# A helical minibinder against SufBD

The starting design is an 84-residue minibinder that lays two of its three helices against the target, a SufBD protein or possibly one domain of it. All structures and outcomes here are computed predictions, and nothing has been measured at the bench.

Target sequence: MINEESVEMLVRQLRSPNNKVAYCALKSLVEASGQSDEVYHYMDTFIEMMSDQNSYVRTRGLTLIACNARWDEAGKIEKIIDEYLEHVTDEKPITARQCVKALAQVAEEKPQLTARISDALRHADLSKYTDSMRPLVQGDICDVLLTLNSLK

Starting design: METKREFLKRMKREIEELLKKVDTEEFKFYLKNFKDAVEHYEKRDPDDEWTKEDKKDLGELYKPFKELKKEIEEEEKEEEKKKQ

Modelled complex:
């Protein structure tokens, strides 16, 4: 079980240049997010991480926002959903794939966002991705759109 | 020197081995991304030369795989030391 000081340290470790440290911190924070709202108190930090130059940091931010959607009674996600949705076509296709996958979880916890999310996924312009990566992102989008349709 | 086809076959095998060992969704996510790309390259043409764009994509996909492999190897060494 982690406490407030441990959460603060783990959140700082999300930006570690050592990916092992950062991945371990992410694992602990995701697990804690499923059990209580302790990690949610750092939501503003995760929102800031979406604009990081390092795509691994952006991916971790997108992940932690989604897994804390259940605690977001204040509506922070609604306020930044357009910024979140920009990452459906993130510069890095791996980050885009995580954003797309995470959006299913966001919609599950915030059904009022489903229409906005579905619209962004349907209109995502994937032409900037290579022939190798474009079908992968498109496939994820199609899978999530099916999931979102079942939530209606 | 390892051919594209040999590299893809080796990567596919190593990815499957690592998938048996990982316990977090983040590690599985990066391994599955790499696996998907390896399978895509196999279907397209495993005997052609690597394009500049494919090498760039491959490098980005390979980084998290390499770090994960190193982490698991270090964990296995630590577990062996505890048994001694």
């Amino acid at each position: 079980m982690i406490n407030e000081e441990s959460v603060e340290m783990l959140v700082r470790q999300l930006r570690s240049p050592n990916n092992k440290v950062a991945y371990c911190a992410l694992k602990s924070l995701v697990e804690a997010s499923g059990q209580s709202d302790e990690v949610y108190h750092y939501m503003d930090t995760f929102i800031e991480m979406m604009s990081d130059q390092n795509s691994y940091v952006r991916t971790r931010g997108l992940t932690l926002i989604a897994c804390n959607a259940r605690w977001d009674e204040a509506g922070k996600i609604e306020k930044i959903i357009d910024e979140y949705l920009e990452h459906v076509t993130d510069e890095k296709p791996i980050t885009a794939r995580q954003c797309v996958k995470a959006l299913a979880q966001v919609a599950e916890e915030k059904p009022q966002l489903t229409a906005r999310i579905s619209d962004a996924l349907r209109h995502a312009d994937l032409s900037k991705y290579t022939d190798s990566m474009r079908p992968l992102v498109q496939g994820d989008i199609c899978d999530v759109l099916l999931t979102l349709n079942s939530l209606k | 020197m390892e051919t594209k086809r040999e590299f893809l076959k080796r990567m596919k095998r190593e990815i499957e081995e690592l998938l048996k060992k990982v316990d977090t969704e983040e590690f599985k996510f990066y391994l599955k991304n790499f696996k998907d790309a390896v399978e895509h390259y196999e279907k397209r043409d495993p005997d052609d030369e690597w394009t500049k764009e494919d090498k760039k994509d491959l490098g980005e996909l390979y980084k998290p795989f390499k770090e994960l492999k190193k982490e698991i190897e270090e964990e296995e060494k630590e577990e062996e030391k505890k048994k001694q």

The binder's helix 2 runs across the target, with F29, Y30 and N33 gathered around target I94, and N33 and D36 engaging target R97. One end of this helix and the preceding loop meet target Y23, L26 and K27, while the other end reaches target D131 and S132. Helix 3 lies alongside, touching target T130, M133, Y56 and K20. Each round mutates the running best and is compared with it, and mutated positions always belong to the binder.

## Helix 3 and the middle of helix 2

Round 1 changes D to N at position 57 and E to D at position 67, both in helix 3, and the modelled interface deteriorates. Binder D57 had hydrogen-bonded to target T130, while E67 only grazed target N19. The variant cannot be placed with confidence, and either mutation could be responsible.

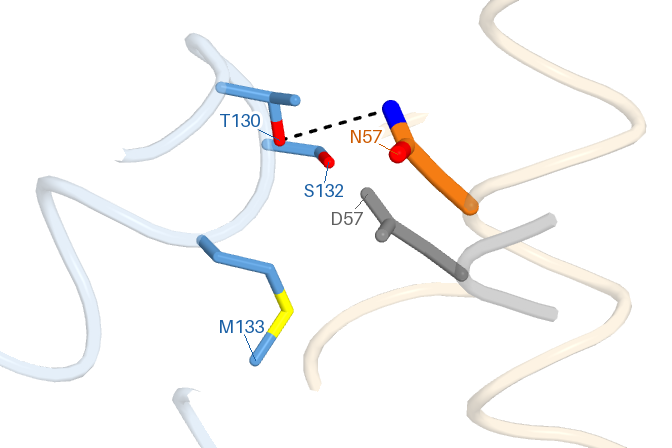
D to N at position 57 near target T130, S132 and M133, with the old side chain in gray, the new one in orange and the target in blue. Only one of the repeated predictions is pictured each time, with dashes for its possible hydrogen bonds; a bond that most other predictions lack is treated as absent in the text.

Round 2 tries N to V at position 33, in helix 2, and the modelled interface deteriorates sharply. The asparagine packed against target I94 and R97 and hydrogen-bonded to the arginine. Valine has no polar side-chain atom to keep that bond, which may be why no reliable pose emerges.

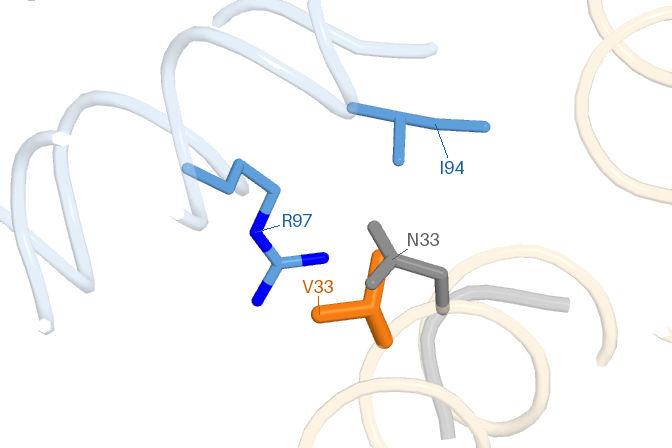
N to V at position 33, beside target I94 and R97.

With N to T at position 33 in round 3, the modelled interface improves. Threonine keeps the hydrogen bond to target R97 and packs on target I94 and M133. It is shaped much like valine, so the hydroxyl probably makes the difference between them. The pose also shifts: binder T24 moves from target K27 to K20, binder F27 moves from target Y23 to N19, and binder E25 picks up target Y23. T33 is carried forward.

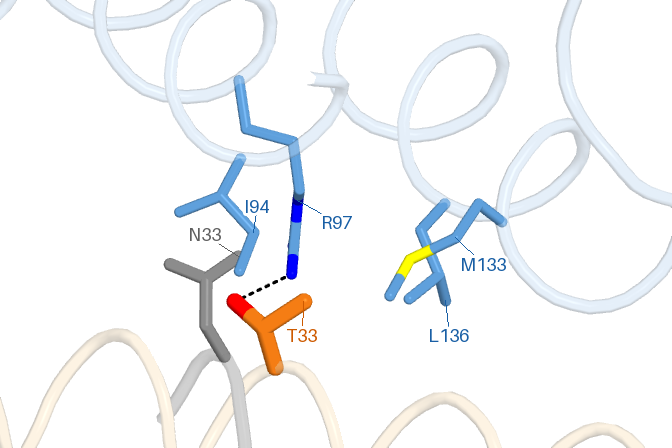
N to T at position 33, among target I94, R97, M133 and L136.

## The loop and the face of helix 2

Round 4 pairs E to L at position 26 with E to Q at position 60, and the modelled interface deteriorates badly. In helix 2, binder E26 had packed on target Y23 and formed a salt bridge with target R60. In helix 3, binder E60 had rested on target T130. The variant has no dependable pose. The lost salt bridge is a plausible cause, though this round cannot separate the mutations.

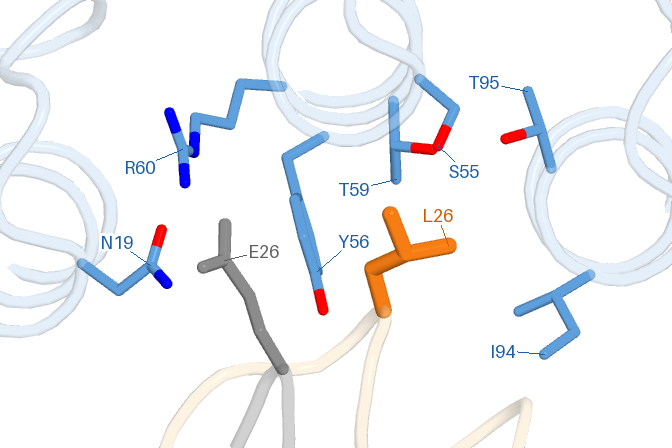
E to L at position 26, laid onto the earlier pose, near target N19, Y56 and R60.

In round 5, T to P at position 24 and T to N at position 33 make the modelled interface deteriorate. Binder T24, in the loop, had packed on target K20 and Y23, whereas proline holds no steady contact. The restored N33 still bonds to target R97 but lacks threonine's packing on I94 and M133. The pose slips back toward the starting arrangement, and binder E26 loses its salt bridge with target R60.

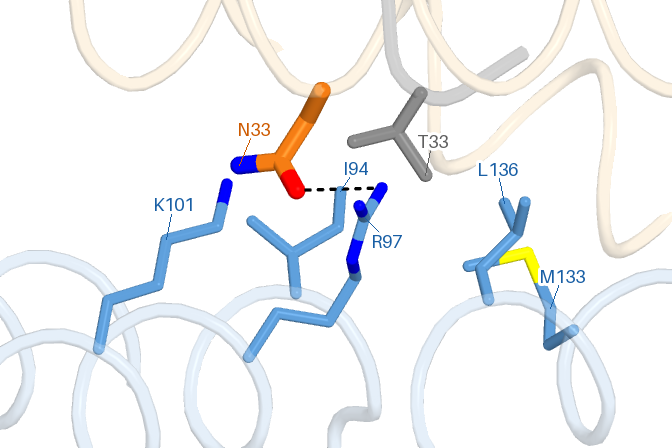
T to N at position 33, near target I94, R97 and M133.

Round 6 brings Y to N at position 30 and K to E at position 32, both in helix 2, and the modelled interface improves. The tyrosine had hydrogen-bonded to target S55 and packed on Y56 and I94. The smaller asparagine bonds directly to target Y56 and still packs on I94, while binder E26 gains a hydrogen bond to target N19. Position 32 makes no steady contact in either form, although its charge reversal could still contribute. Both mutations join the running best.

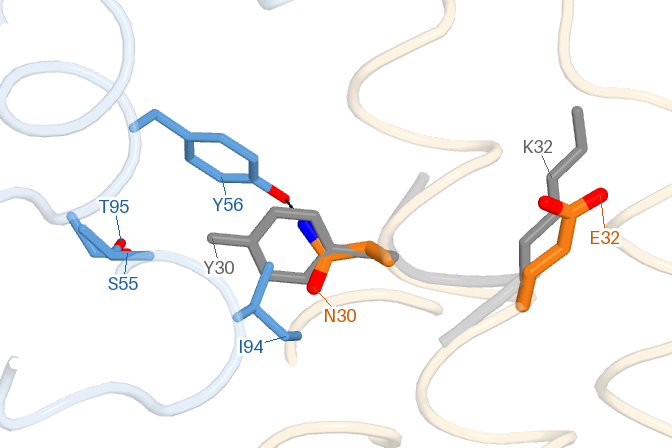
Y to N at position 30 and K to E at position 32, with target S55, Y56 and I94.

The modelled interface deteriorates in round 7, with H to A at position 40 and E to D at position 71. Binder H40, late in helix 2, had packed on target P135, and E71 in helix 3 had hydrogen-bonded to target Y56. Neither replacement keeps a steady contact, presumably because both are too short to reach.

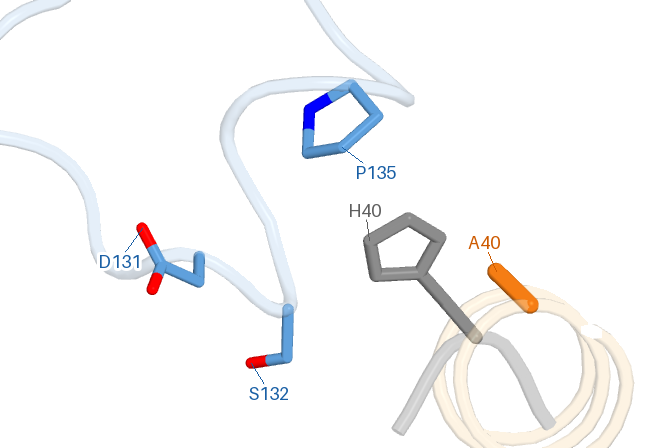
H to A at position 40, near target D131, S132 and P135.

Round 8 combines F to E at position 29, L to V at position 61 and E to Y at position 79, and the modelled interface deteriorates markedly. Binder F29 had packed against target I94, R97, Q98 and K101, and glutamate retains only a hydrogen bond to Q98. In helix 3, position 61 brushes target S132 and M133 in either form, while position 79 trades a salt bridge with target K20 for a glancing contact. Lost aromatic packing and lost charge pairing may both count.

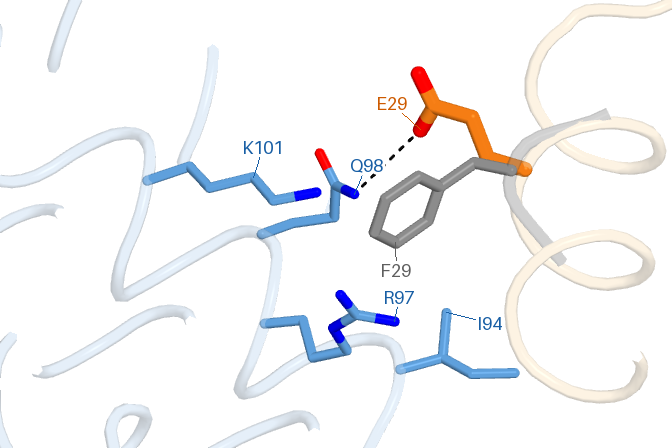
F to E at position 29, facing target I94, R97, Q98 and K101.

Round 9 makes only F to Y at position 29, and the modelled interface deteriorates. Tyrosine still packs on target I94 and Q98 and hydrogen-bonds to K101, but no longer packs on R97 or K101. Binder T24 and E26 also lose their bonds to target N19. This site seems to prefer a plain nonpolar ring lying against the hydrocarbon stems of long polar side chains.

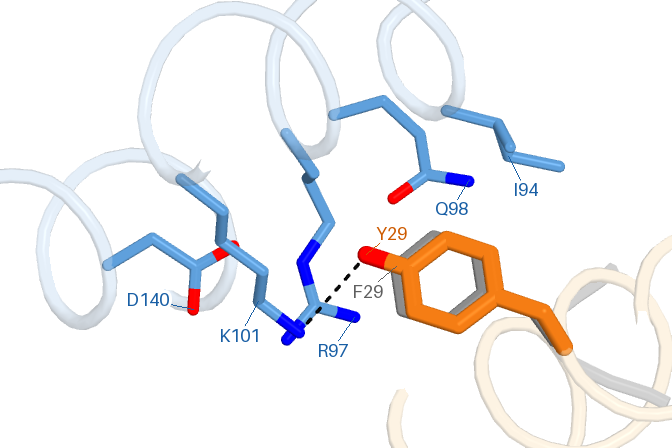
F to Y at position 29, with target I94, R97, Q98 and K101.

After E to V at position 25 in round 10, the modelled interface deteriorates. The glutamate, at the start of helix 2, had packed on target Y23, and valine makes no steady contact. The binder's loop also loses its contacts with target N19 and K20. A short, branched side chain may both lack reach and sit poorly at the start of this helix.

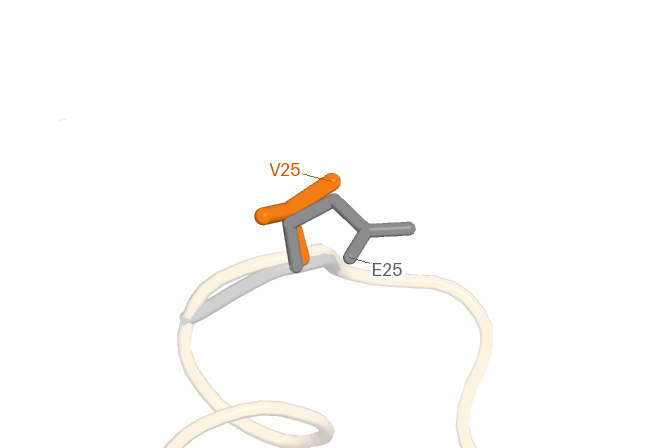
E to V at position 25, with the old binder laid onto the new pose and no target residue close enough to draw.

Round 11 puts in N to L at position 30, and the modelled interface deteriorates. Asparagine had bonded to target Y56 and packed on I94, while leucine, though similar in size, only skims Y56. The loop's contacts with target N19 and K20 go too. Position 30 appears to need a compact polar group more than extra hydrophobic surface.

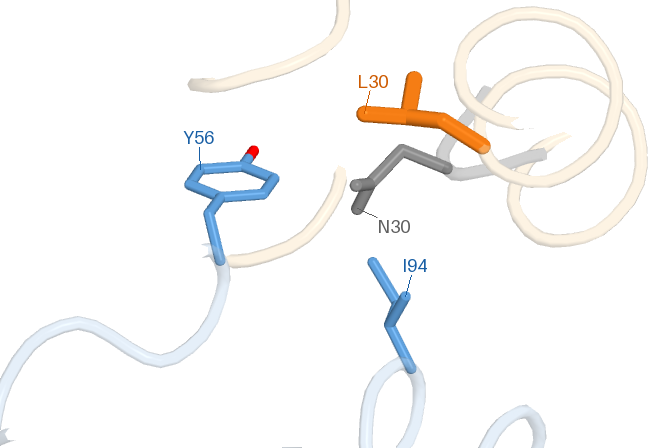
N to L at position 30, beside target Y56 and I94.

## Charged side chains along the flanks

Round 12 makes D to S at position 23 and E to R at position 60, and the modelled interface deteriorates. Binder D23, in the loop, had formed a salt bridge with target K20, which serine scarcely reaches. Position 60 packs on target T130 with either charge. The local contacts point toward the lost salt bridge, but neither mutation is tested alone.

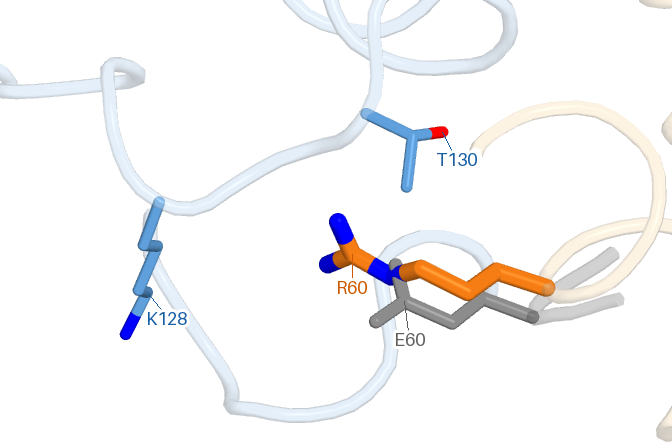
E to R at position 60, near target K128 and T130.

With D to L at position 57 and E to W at position 79 in round 13, the modelled interface deteriorates. Binder D57 now sits near the like charge of target D131, and leucine replaces that repulsion with packing. Tryptophan, however, gives up the salt bridge with target K20, and binder T24 and E26 lose their bonds to target N19. Any benefit at position 57 may be masked by these losses.

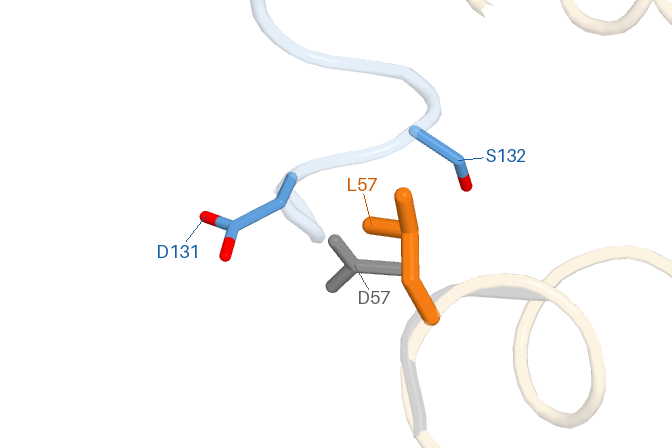
D to L at position 57, with the old binder laid onto the new pose, near target D131 and S132.

Round 14 takes E to L at position 26 by itself, and the modelled interface deteriorates severely. The glutamate had hydrogen-bonded to target N19, packed on Y23 and Y56, and paired with R60. Leucine can supply neither polar interaction, and the model finds no convincing pose. This mutation alone could therefore account for round 4.

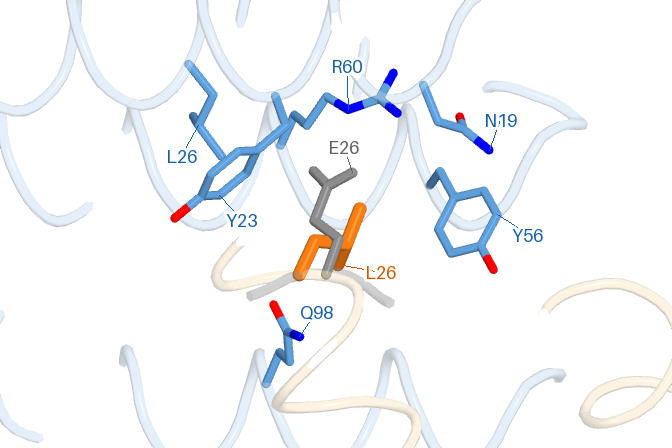
E to L at position 26, surrounded by target N19, Y23, Y56 and R60.

Round 15 changes E to W at position 71, and the modelled interface deteriorates steeply. The hydrogen bond to target Y56 gives way to packing on target K20. The pose shifts, with binder D23 and T24 leaving target K20 for K27. The bulky ring probably displaces the loop from its place beside K20.

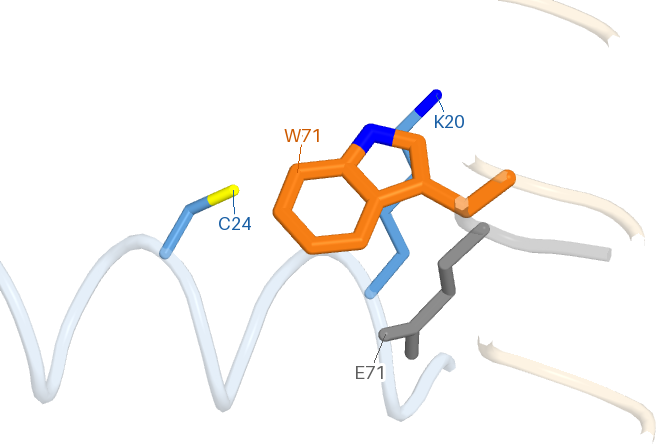
E to W at position 71, with the old binder laid onto the new pose, near target K20 and C24.

For E to I at position 76 in round 16, the modelled interface improves. Neither side chain at this helix 3 position touches the target steadily, and the only contact change is that binder F34 stops packing on target I94. The contacts do not explain the gain. I76 stays in the running best.

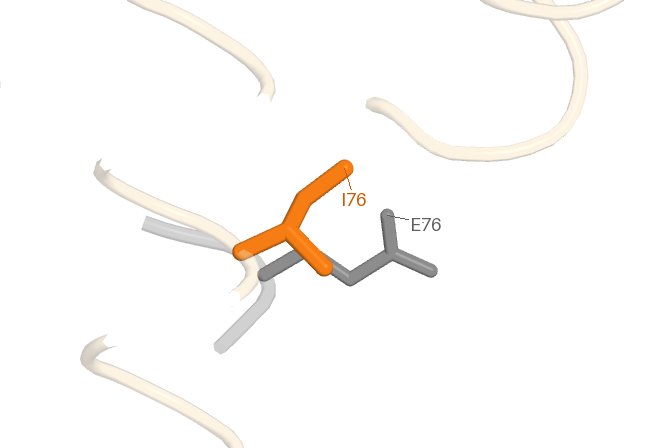
E to I at position 76, with no target residue close enough to draw.

## Along helix 2, from target N19 to P135

Round 17 introduces F to L at position 27, F to Q at position 34 and K to L at position 82, and the modelled interface deteriorates. Binder F27 had packed on target N19 and F34 on target M133, and their smaller replacements make only faint contact. Position 82, in helix 3, has no steady contact either way. The bonds from binder T24 and E26 to target N19 vanish again. Lost aromatic packing is a likely cause, though it cannot be pinned on either ring.

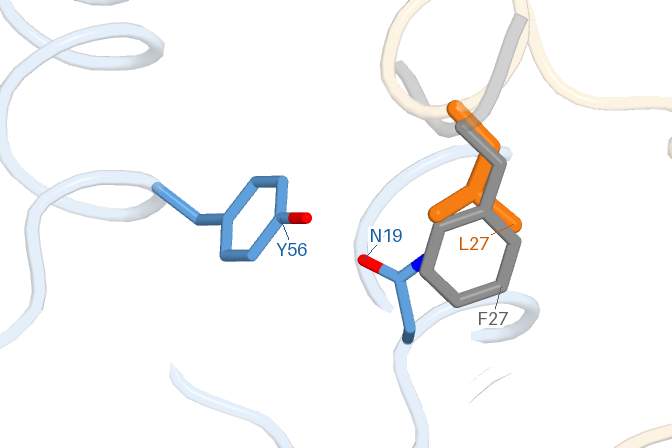
F to L at position 27, near target N19 and Y56.

Round 18 joins K to E at position 9, H to R at position 40 and Y to W at position 41, and the modelled interface improves. Position 9, in helix 1, holds no steady target contact before or after. Arginine keeps histidine's packing on target P135. Tryptophan hydrogen-bonds to target S132, which tyrosine had hardly reached, and binder T24 adds packing on target N19. The new bond is an appealing explanation, but the mutations arrive together and are all kept.

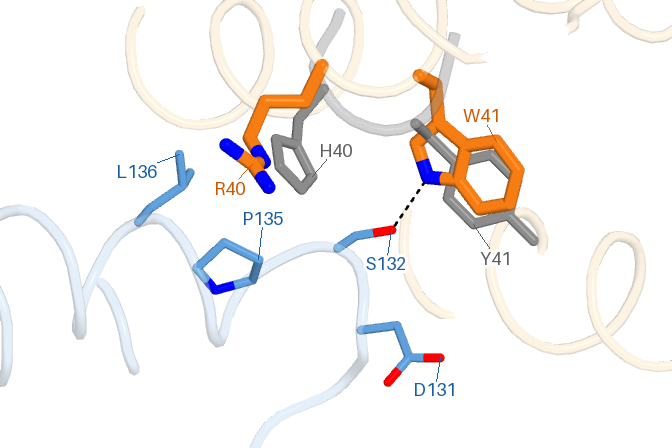
H to R at position 40 and Y to W at position 41, near target D131, S132, P135 and L136.

## What this target wants

The round 18 design is the overall best, with a confidently predicted interface that is much improved over the start. It carries the new residues E9, N30, E32, T33, R40, W41 and I76.

Final design: METKREFLERMKREIEELLKKVDTEEFKFNLETFKDAVERWEKRDPDDEWTKEDKKDLGELYKPFKELKKEIEEEIKEEEKKKQ

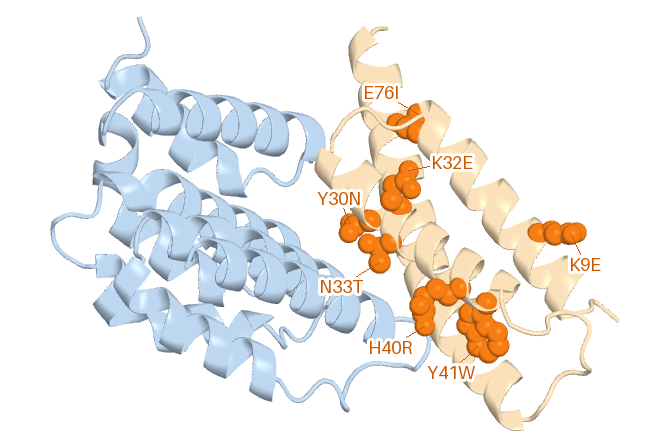
The whole final complex, with the target in pale blue, the binder in pale orange and side chains that differ from the start as orange spheres.

The predictions favor an interface carried by the binder's helix 2. Position 26 wants a glutamate that pairs with target R60 and bonds to N19. Position 29 wants phenylalanine against target I94, R97, Q98 and K101. Positions 30 and 33 suit small polar residues that also pack on target I94: asparagine bonding to Y56 and threonine bonding to R97, respectively.

Around this core, the predictions favor binder E25 against target Y23 and binder E71 beside target Y56. With less certainty, because they change only in combination, they favor binder D23 and T24 by target K20, rings at positions 27 and 34, a long side chain at 40 reaching target P135, and tryptophan at 41 bonding to target S132.

The modelled results argue against purely hydrophobic replacements at binder positions 25, 26, 30 and 33, an added hydroxyl at 29, and a bulky ring at 71. A contact gained locally is no guarantee of progress, since several such variants also lose the hydrogen bonds to target N19 and deteriorate overall.